The target is sex-regulated protein janus-A from Gamasina: MDSVPDCKLDSGRNRYVLIKIYVNNDEENGRYIVRGSSLAPDHKTIFEGEEEALKKLGVECDCCGGGYVVLTPEDKEVRVFGISQFFGMADHSKAVAILEKKYPGHSVSASNEVTDQKINRSSIRPDKMP

The starting binder is a 113-residue nanobody: DVQLQASGGGSVQAGGSLRLSCVASQNILLIPRMGWYRQVPGSQRERVALITGINTKYAGSVEGRFTISRDNAKNSIYLQMNNLKPEDSAVYYCRADLVGEYWGQGTQVTVSS

Computed backbone of the complex, before any changes:
């Protein structure tokens, strides 16, 4: 379980899922990980790929929601927001904690406000990424 | 805070069916993980089913017999329990994971042979 990376992310715009990993059916004492992909067609594809990989390692997991992560290395910025249509909104604060560790010196921010707003899955221009 | 209200328990004979309901006090699209747990006296609660958005996962002992589902319009999740066995007898609780964990009150399920 300790060999599983806390975060895998592409540059630019990612769909991401927050995953809780555990062993021996001990989901209460699990660890959170972040998995993003700029190319996956949906959040389910990201989770299922990771679930299969973790299963080969004897590691159990639950999806804990999803959203988007935009990584703009030239601006040293990471933005976390949104919701997965398939999994719902992750607790983005858990993703922020992981991302701050992986990208020291980056400004990592999150928005958890989805009430009264439709999930915006529209393109985010790379040159306007906060 | 999330308030959860569970219902639908009762007594059935082995092989029978029950449907549990859990109504949340807020929009369940904002609740990434919800699930059903059960507990027999003297034992720890065990997770029976998990739903994350529309993705579902089950304990091995109930897979193929139980189905968790959600209805966003009613802010509810359900547990359809088919082909019930005496070992399924327990108090069933719904749970929501948001900033913290929130539990409904239990509903008793009793399966007689």
């Amino acid at each position: 379980m300790d060999s599983v990376p806390d975060c895998k992310l592409d540059s630019g715009r990612n769909r991401y899922v927050l995953i809780k990993i555990y062993v021996n059916n001990d989901e209460e004492n699990g660890r959170y990980i972040v998995r993003g992909s700029s190319l996956a067609p949906d959040h389910k594809t990201i989770f299922e790929g990771e679930e299969e990989a973790l299963k080969k390692l004897g590691v159990e997991c639950d999806c804990c929601g999803g959203g988007y992560v935009v990584l703009t290395p030239e601006d040293k910025e990471v933005r976390v927001f949104g919701i997965s249509q398939f999994f719902g909104m992750a607790d983005h604060s858990k993703a922020v904690a992981i991302l701050e560790k992986k990208y020291p010196g980056h400004s990592v921010s999150a928005s958890n406000e989805v009430t009264d707003q439709k999930i915006n899955r529209s393109s985010i221009r790379p040159d306007k990424m906060p | 805070d999330v308030q959860l209200q569970a219902s639908g328990g009762g007594s059935v004979q082995a092989g029978g069916s029950l449907r549990l309901s859990c109504v949340a006090s807020q929009n369940i699209l904002l609740i990434p993980r919800m699930g059903w747990y059960r507990q027999v006296p003297g034992s720890q609660r065990e997770r029976v089913a998990l739903i994350t958005g529309i993705n579902t996962k089950y304990a091995g002992s109930v897979e193929g017999r139980f189905t968790i589902s959600r209805d966003n319009a009613k802010n509810s999740i359900y547990l359809q329990m088919n082909n019930l066995k005496p070992e399924d007898s327990a108090v069933y609780y719904c749970r929501a994971d948001l900033v913290g964990e929130y539990w409904g009150q239990g509903t008793q399920v009793t399966v007689s042979s």

The site runs across target strands carrying Lys20, Tyr22 and Cys61 to Gly65, flanked by an acidic loop with Glu27 and Glu28 and a largely hydrophobic stretch from Phe86 to Met89. The binder's Arg33, Arg47 and Lys57 form salt bridges with target Asp62, while CDR2 lies along target Phe86 and Phe87 and hydrogen-bonds to their backbone.

All structures and binding outcomes here are computed predictions, with no experimental measurement behind them. Residues are numbered sequentially along each chain, without an antibody numbering scheme. Every substitution is made in the binder, and each variant is compared with the baseline, the best design up to that point.

## Variant 1: Pro32

Pro32 to Ala is likely an improvement. The CDR1 proline rests against target Met89, whereas alanine lightly brushes that residue and target Cys64, Gly65, Phe87 and Gly88. The binder's Tyr37 also gains packing against target Glu27. Removing the rigid ring may let the loop settle more comfortably. Ala32 joins the baseline.

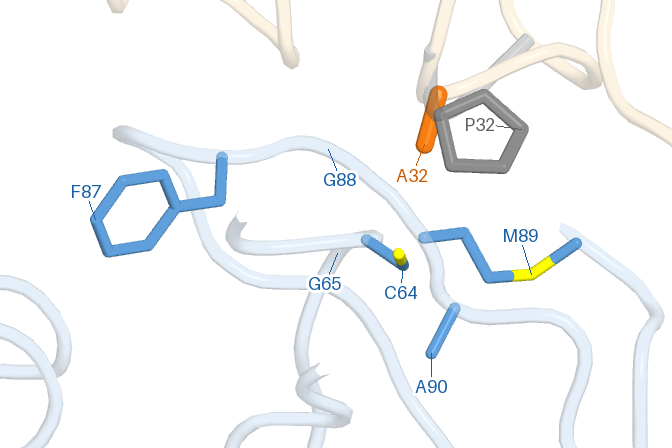
Pro32 to Ala, with the old side chain in gray, the new one in orange, and target residues including Cys64, Phe87 and Met89 in blue. Here and below, any dashes link polar atoms that lie close in one sampled model; some don't hold up in repeat predictions, and the text doesn't count them.

## Variant 2: Gly53

The Gly53 to Asn variant is expected to bind far less tightly than the baseline. This CDR2 glycine makes a backbone hydrogen bond with target Phe87, and with asparagine the binder cannot be placed reliably. The loop may need glycine's small size or its unusual backbone freedom. Gly53 stays.

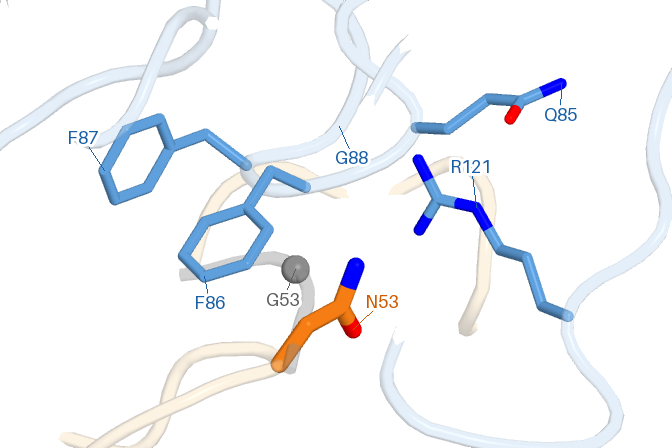
Gly53 to Asn, beside target Gln85, Phe86, Phe87 and Gly88.

## Variant 3: Gly53

In the Gly53 to Phe variant, the binder's predicted hold on the target is weaker. The backbone bond gives way to glancing contact with target Gln85 through Gly88, and the binder shifts. Despite some new packing elsewhere, its Arg33 and Arg47 lose salt bridges to target Glu27. The ring probably cannot fit the original pose, and it is dropped.

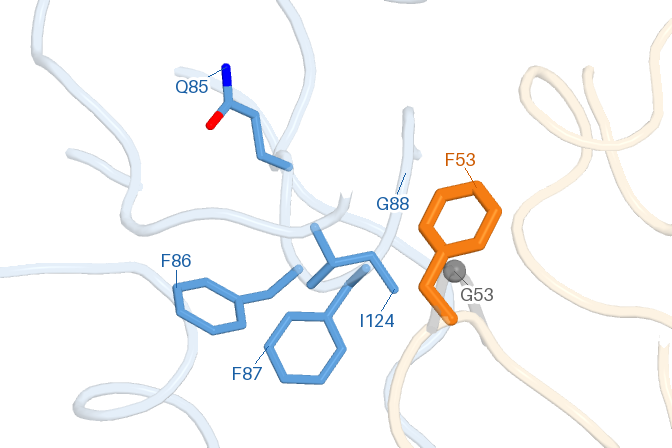
Gly53 to Phe, with target Gln85 through Gly88 and Ile124.

## Variant 4: Leu30

Leu30 to Ala is likely a wash. The CDR1 leucine only grazes target Met89, and alanine makes no lasting contact, so there seems to be little to lose by shortening it. The baseline is unchanged.

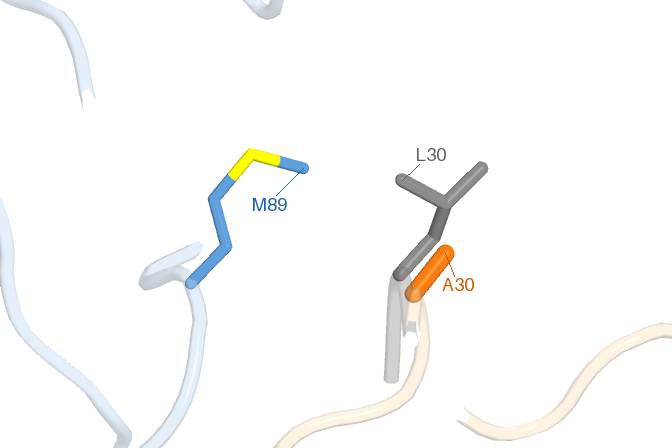
Leu30 to Ala, near target Met89.

## Variant 5: Thr52 and Val99

The variant with Thr52 to Asp and Val99 to Leu is predicted to bind far less tightly. In the baseline, Thr52 hydrogen-bonds to the backbone of target Cys63 and nestles against Cys63, Cys64 and Phe87, while the backbone of Val99 bonds to target Lys94. The variant has no dependable pose. Burying a carboxylate near target Asp62 could be costly, but the two effects cannot be separated. Neither substitution is kept.

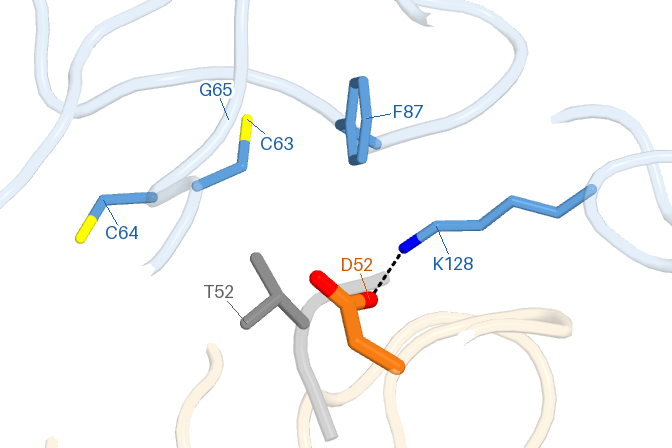
Thr52 to Asp, with target Cys63, Cys64, Gly65 and Phe87.

## Variant 6: Val99

With Val99 to Ser, the binder's modelled hold is stronger. This CDR3 position loses its backbone bond to target Lys94 and makes only faint contact with target Asp91 and Lys94. The contacts do not explain the gain, though a small polar residue may suit these charged surroundings better than valine. Ser99 is carried forward.

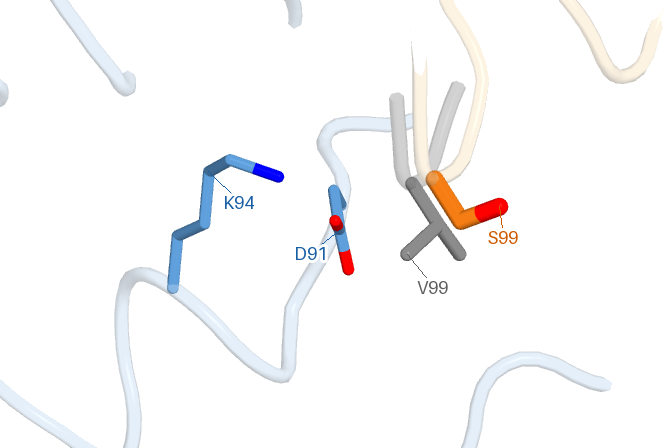
Val99 to Ser, near target Asp91 and Lys94.

## Variant 7: Ala32 and Gly53

Ala32 to Leu with Gly53 to Phe is likely a large setback. Leu32 extends alanine's packing against target Gly88 to include Phe87, while Phe53 trades the backbone bond with target Phe87 for contact with Met129. The binder shifts and loses salt bridges to target Glu27, as with Phe53 alone, which suggests that the ring is at least partly responsible. Both substitutions are dropped.

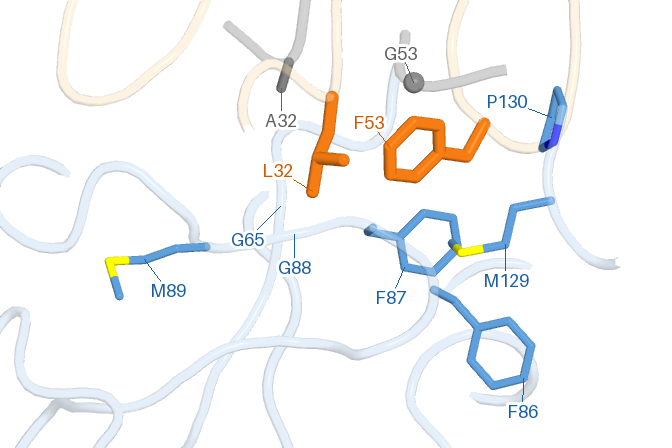
Ala32 to Leu and Gly53 to Phe, with target Phe86 through Met89 and Met129.

## Variant 8: Arg33 and Thr52

The variant with Arg33 to Gln and Thr52 to Lys is expected to bind more tightly than the baseline. Gln33 gives up salt bridges to target Glu27 and Asp62 but removes a positive charge close to target Lys20. Lys52 still lies against target Cys64 and replaces threonine's bond to the Cys63 backbone with bonds to the backbone of target Phe87 and Met89. The binder's Gly53 loses its bond to target Phe87, and Ala32 its packing against target Gly88. Lysine's reach, reduced repulsion or both may outweigh these losses, and the pair is kept.

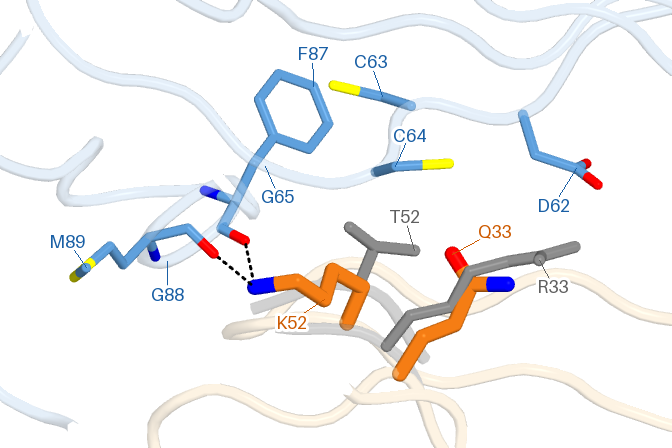
Thr52 to Lys and Arg33 to Gln, with target Asp62 through Gly65 and Phe87 through Met89.

## Variant 9: Asn55

In the Asn55 to Tyr variant, the computed hold on the target is stronger. Asparagine contacts target Phe86 and Phe87, and tyrosine keeps both while reaching target Phe47 and Cys63. The binder's Lys57 also gains a hydrogen bond to target Tyr22. A broad ring probably fills this aromatic patch better than a short amide. Tyr55 enters the baseline.

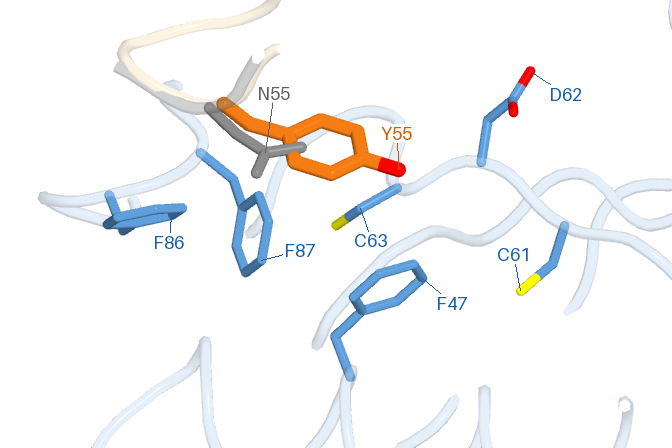
Asn55 to Tyr, among target Phe47, Cys63, Phe86 and Phe87.

## Variant 10: Ser99

Ser99 to Lys likely makes no real difference. Where serine skims target Asp91, lysine forms a salt bridge with it and a hydrogen bond to target Ser93. These bonds may only just repay the cost of ordering a flexible side chain and stripping away its water. The baseline retains serine.

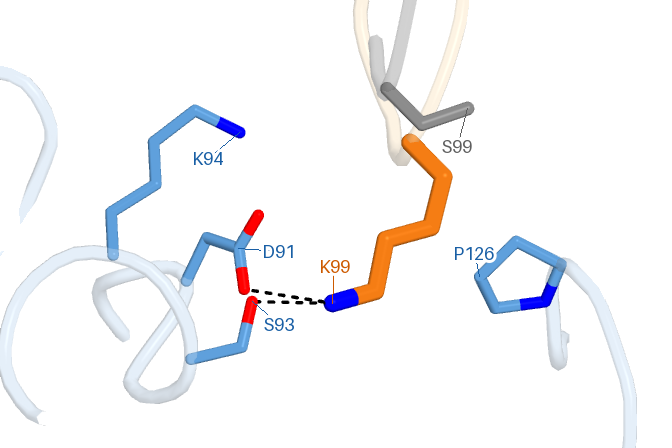
Ser99 to Lys, with target Asp91, Ser93 and Lys94.

## Variant 11: Leu30, Ile54, Asp97 and Ser99

The variant combining Leu30 to Asn, Ile54 to Gly, Asp97 to Gln and Ser99 to Lys is predicted to bind more tightly. Gly54 keeps the backbone bond to target Phe86 but loses isoleucine's packing there. The others make only light contact: Asn30 with target Met89, Gln97 newly with target Lys20, and Lys99 with target Asp91 and Ser93.

The binder's Tyr55 leaves target Phe86, lies against Asp62 and bonds to the Cys61 backbone, while the binder's Lys52 loses its bond to target Phe87. CDR2 may be settling toward the strand, but no single substitution can be credited. All four are carried forward.

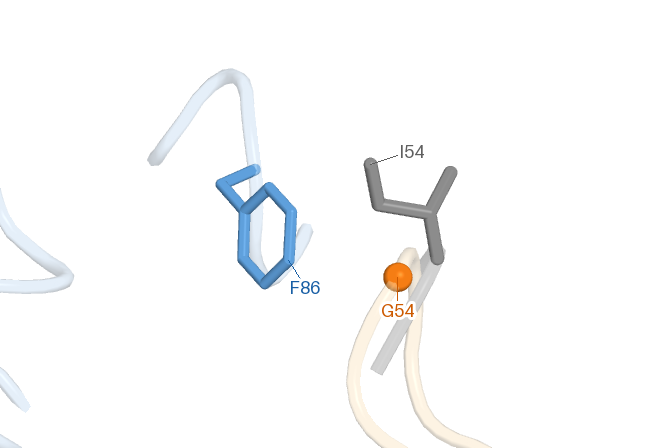
Ile54 to Gly, beside target Phe86.

## Variant 12: Lys52 and Arg95

With Lys52 to Arg and Arg95 to Ser, the predicted hold is far weaker. Arg52 sits against target Cys64 and Phe87 but lacks lysine's bond to the Met89 backbone. Ser95 forfeits the salt bridge to target Glu28, and the binder's Tyr55 loses its bond to target Cys61. Either substitution could account for the decline, and neither is kept.

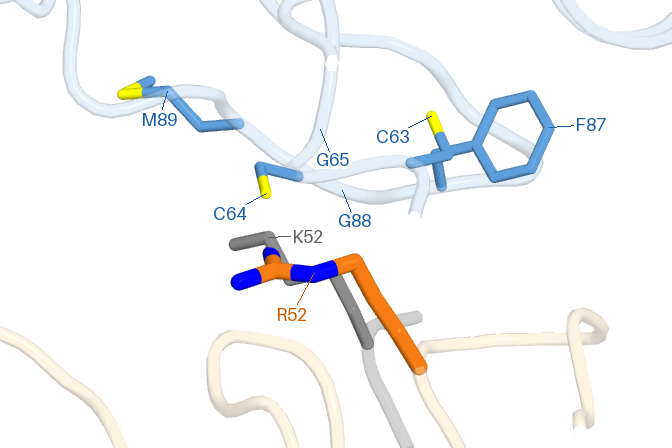
Lys52 to Arg, with target Cys64, Gly65, Phe87 and Met89.

## Variant 13: Tyr55

Tyr55 to Lys is likely a major setback. Tyrosine contacts target Phe47, Asp62, Cys63 and Phe87 and bonds to the Cys61 backbone, whereas the lysine variant yields no trustworthy pose. A flexible, charged chain is presumably a poor replacement for a ring among phenylalanines. Tyr55 stays.

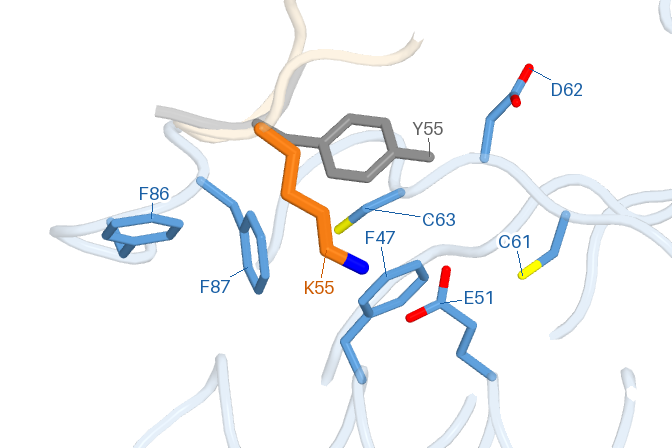
Tyr55 to Lys, laid onto the baseline's pose, with target Phe47, Cys61 through Cys63 and Phe87.

## Variant 14: Leu50 and Leu98

The variant with Leu50 to Tyr and Leu98 to Tyr is expected to bind about as well as the baseline. Tyr50 preserves the packing against target Asp62 and adds a bond to the Cys63 backbone, while Tyr98 loses a faint contact with target Asp91. Elsewhere in the binder, Lys52 regains its bond to target Phe87, Tyr55 loses its bond to target Cys61, and Arg95 switches from target Glu28 to Glu27. Gains and losses appear to cancel, and the baseline stands.

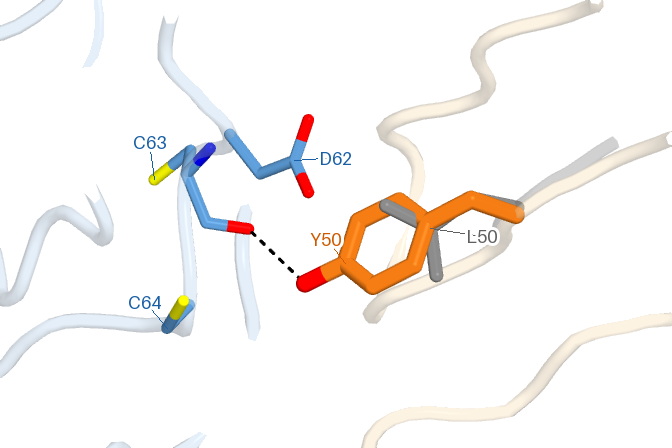
Leu50 to Tyr, with target Asp62, Cys63 and Cys64.

## Variant 15: Leu98

In the Leu98 to Phe variant, the modelled hold is essentially unchanged. Leucine just reaches target Asp91, and phenylalanine finds no stable partner, so this CDR3 side chain seems to contribute little. Leu98 remains.

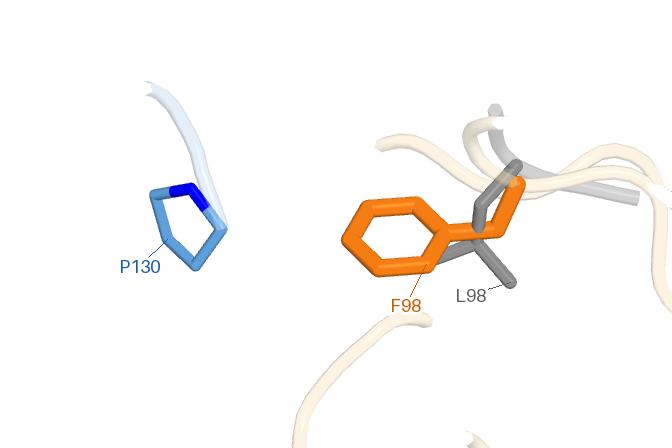
Leu98 to Phe, shown with target Pro130.

## Variant 16: Leu50

Leu50 to Asn is likely a setback. Leucine's packing against target Asp62 dwindles to a marginal contact, although the binder's Gln33 and Arg95 gain interactions. Since tyrosine preserves that packing and is tolerated alongside Tyr98, position 50 probably needs bulk. Leucine is retained.

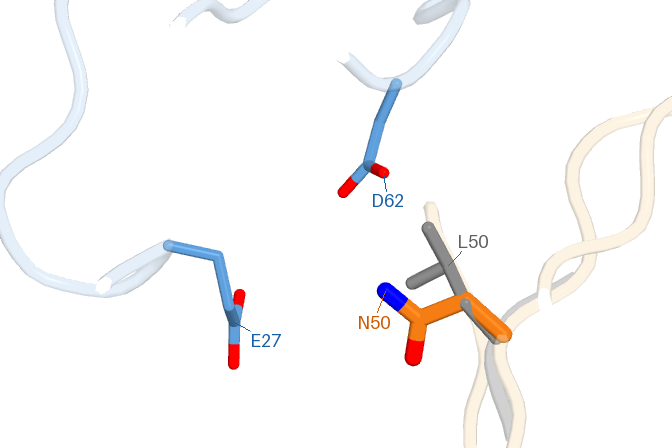
Leu50 to Asn, with target Glu27 and Asp62.

## Variant 17: Leu50, Gly53, Tyr55 and Lys57

The variant with Leu50 to Tyr, Gly53 to Asp, Tyr55 to Arg and Lys57 to Glu is predicted to bind far less tightly. No reliable pose emerges. In the baseline, Lys57 bonds to target Tyr22 and the Cys61 backbone and pairs with Asp62, which glutamate would probably repel. Replacing Gly53 or Tyr55 is already unfavorable in other variants, so the blame cannot be assigned to one change. All four are dropped.

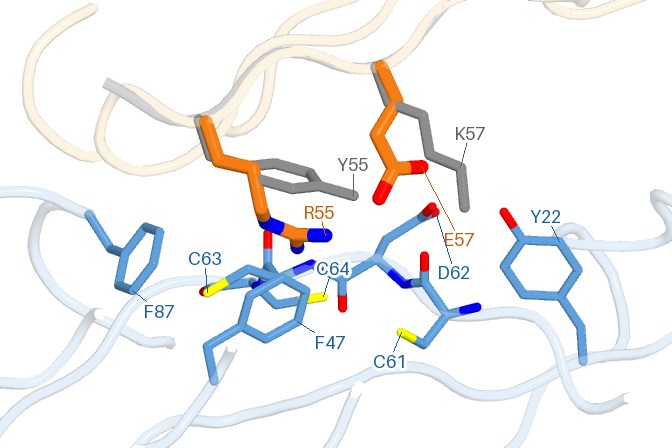
Tyr55 to Arg and Lys57 to Glu, laid onto the baseline's pose, with target Tyr22, Phe47, Asp62 and Phe87.

## Variant 18: Lys52 and Tyr55

With Lys52 to Thr and Tyr55 to His, the computed hold is far weaker. Thr52 recovers its original contacts at the expense of lysine's bond to target Met89. His55 still meets target Phe47 and Phe87 but loses tyrosine's contacts along Cys61 to Cys63. The binder shifts, restoring the bond from Gly53 to target Phe87 but separating Arg95 from target Glu28. The shorter side chains may span the site less well, though their effects are not isolated. Neither is kept.

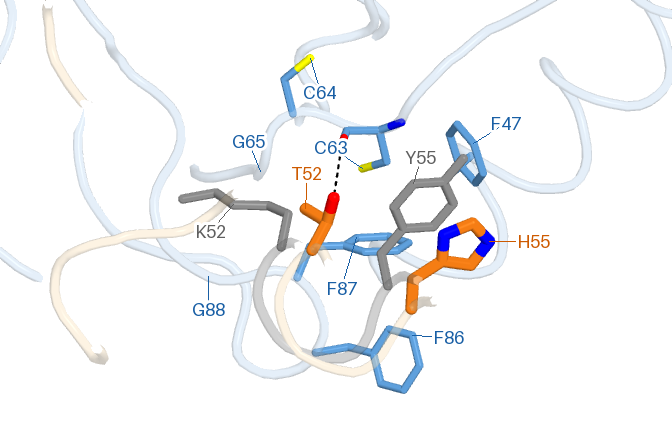
Lys52 to Thr and Tyr55 to His, with target Phe47, Cys63, Cys64 and Phe87.

## The resulting design

The best design overall is variant 11: DVQLQASGGGSVQAGGSLRLSCVASQNILNIAQMGWYRQVPGSQRERVALIKGGYTKYAGSVEGRFTISRDNAKNSIYLQMNNLKPEDSAVYYCRAQLKGEYWGQGTQVTVSS

It is predicted to bind far better than the starting nanobody, with a confidently modelled interface. It differs from the start in carrying Asn30, Ala32, Gln33, Lys52, Gly54, Tyr55, Gln97 and Lys99.

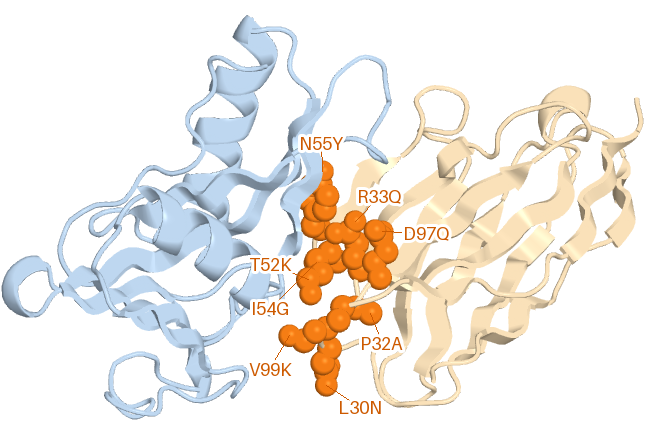
The whole final complex, with the target in pale blue, the binder in pale orange and side chains that differ from the start as orange spheres.

## What this target wants

The predictions favor an interface carried by CDR2. Binder position 55 does best with tyrosine, which joins the target's Phe47 and Phe87 patch to the strand at Cys61. Position 50 prefers a bulky side chain against target Asp62, and position 53 prefers glycine. Lysine at 52, favored together with Gln33, reaches the backbone of target Met89, while position 54 can bond to target Phe86 without a side chain.

Around this core, the binder's Arg47 and Lys57 engage target Asp62 and Tyr22, and its Tyr37 and Arg95 meet target Glu27 and Glu28. The modelled contacts argue for keeping these positive charges and hydrogen-bond donors, although none is tested alone. At the binder's edges, alanine is favored over proline at 32 and polar residues over valine at 99, while positions 30 and 98 tolerate the changes tried.

The predictions argue against enlarging Gly53, replacing Tyr55 with a basic residue or putting a small polar residue at 50. Less certainly, because the evidence comes from combined substitutions, they also disfavor acidic residues at binder positions 52 and 57, close to the target's own Asp62.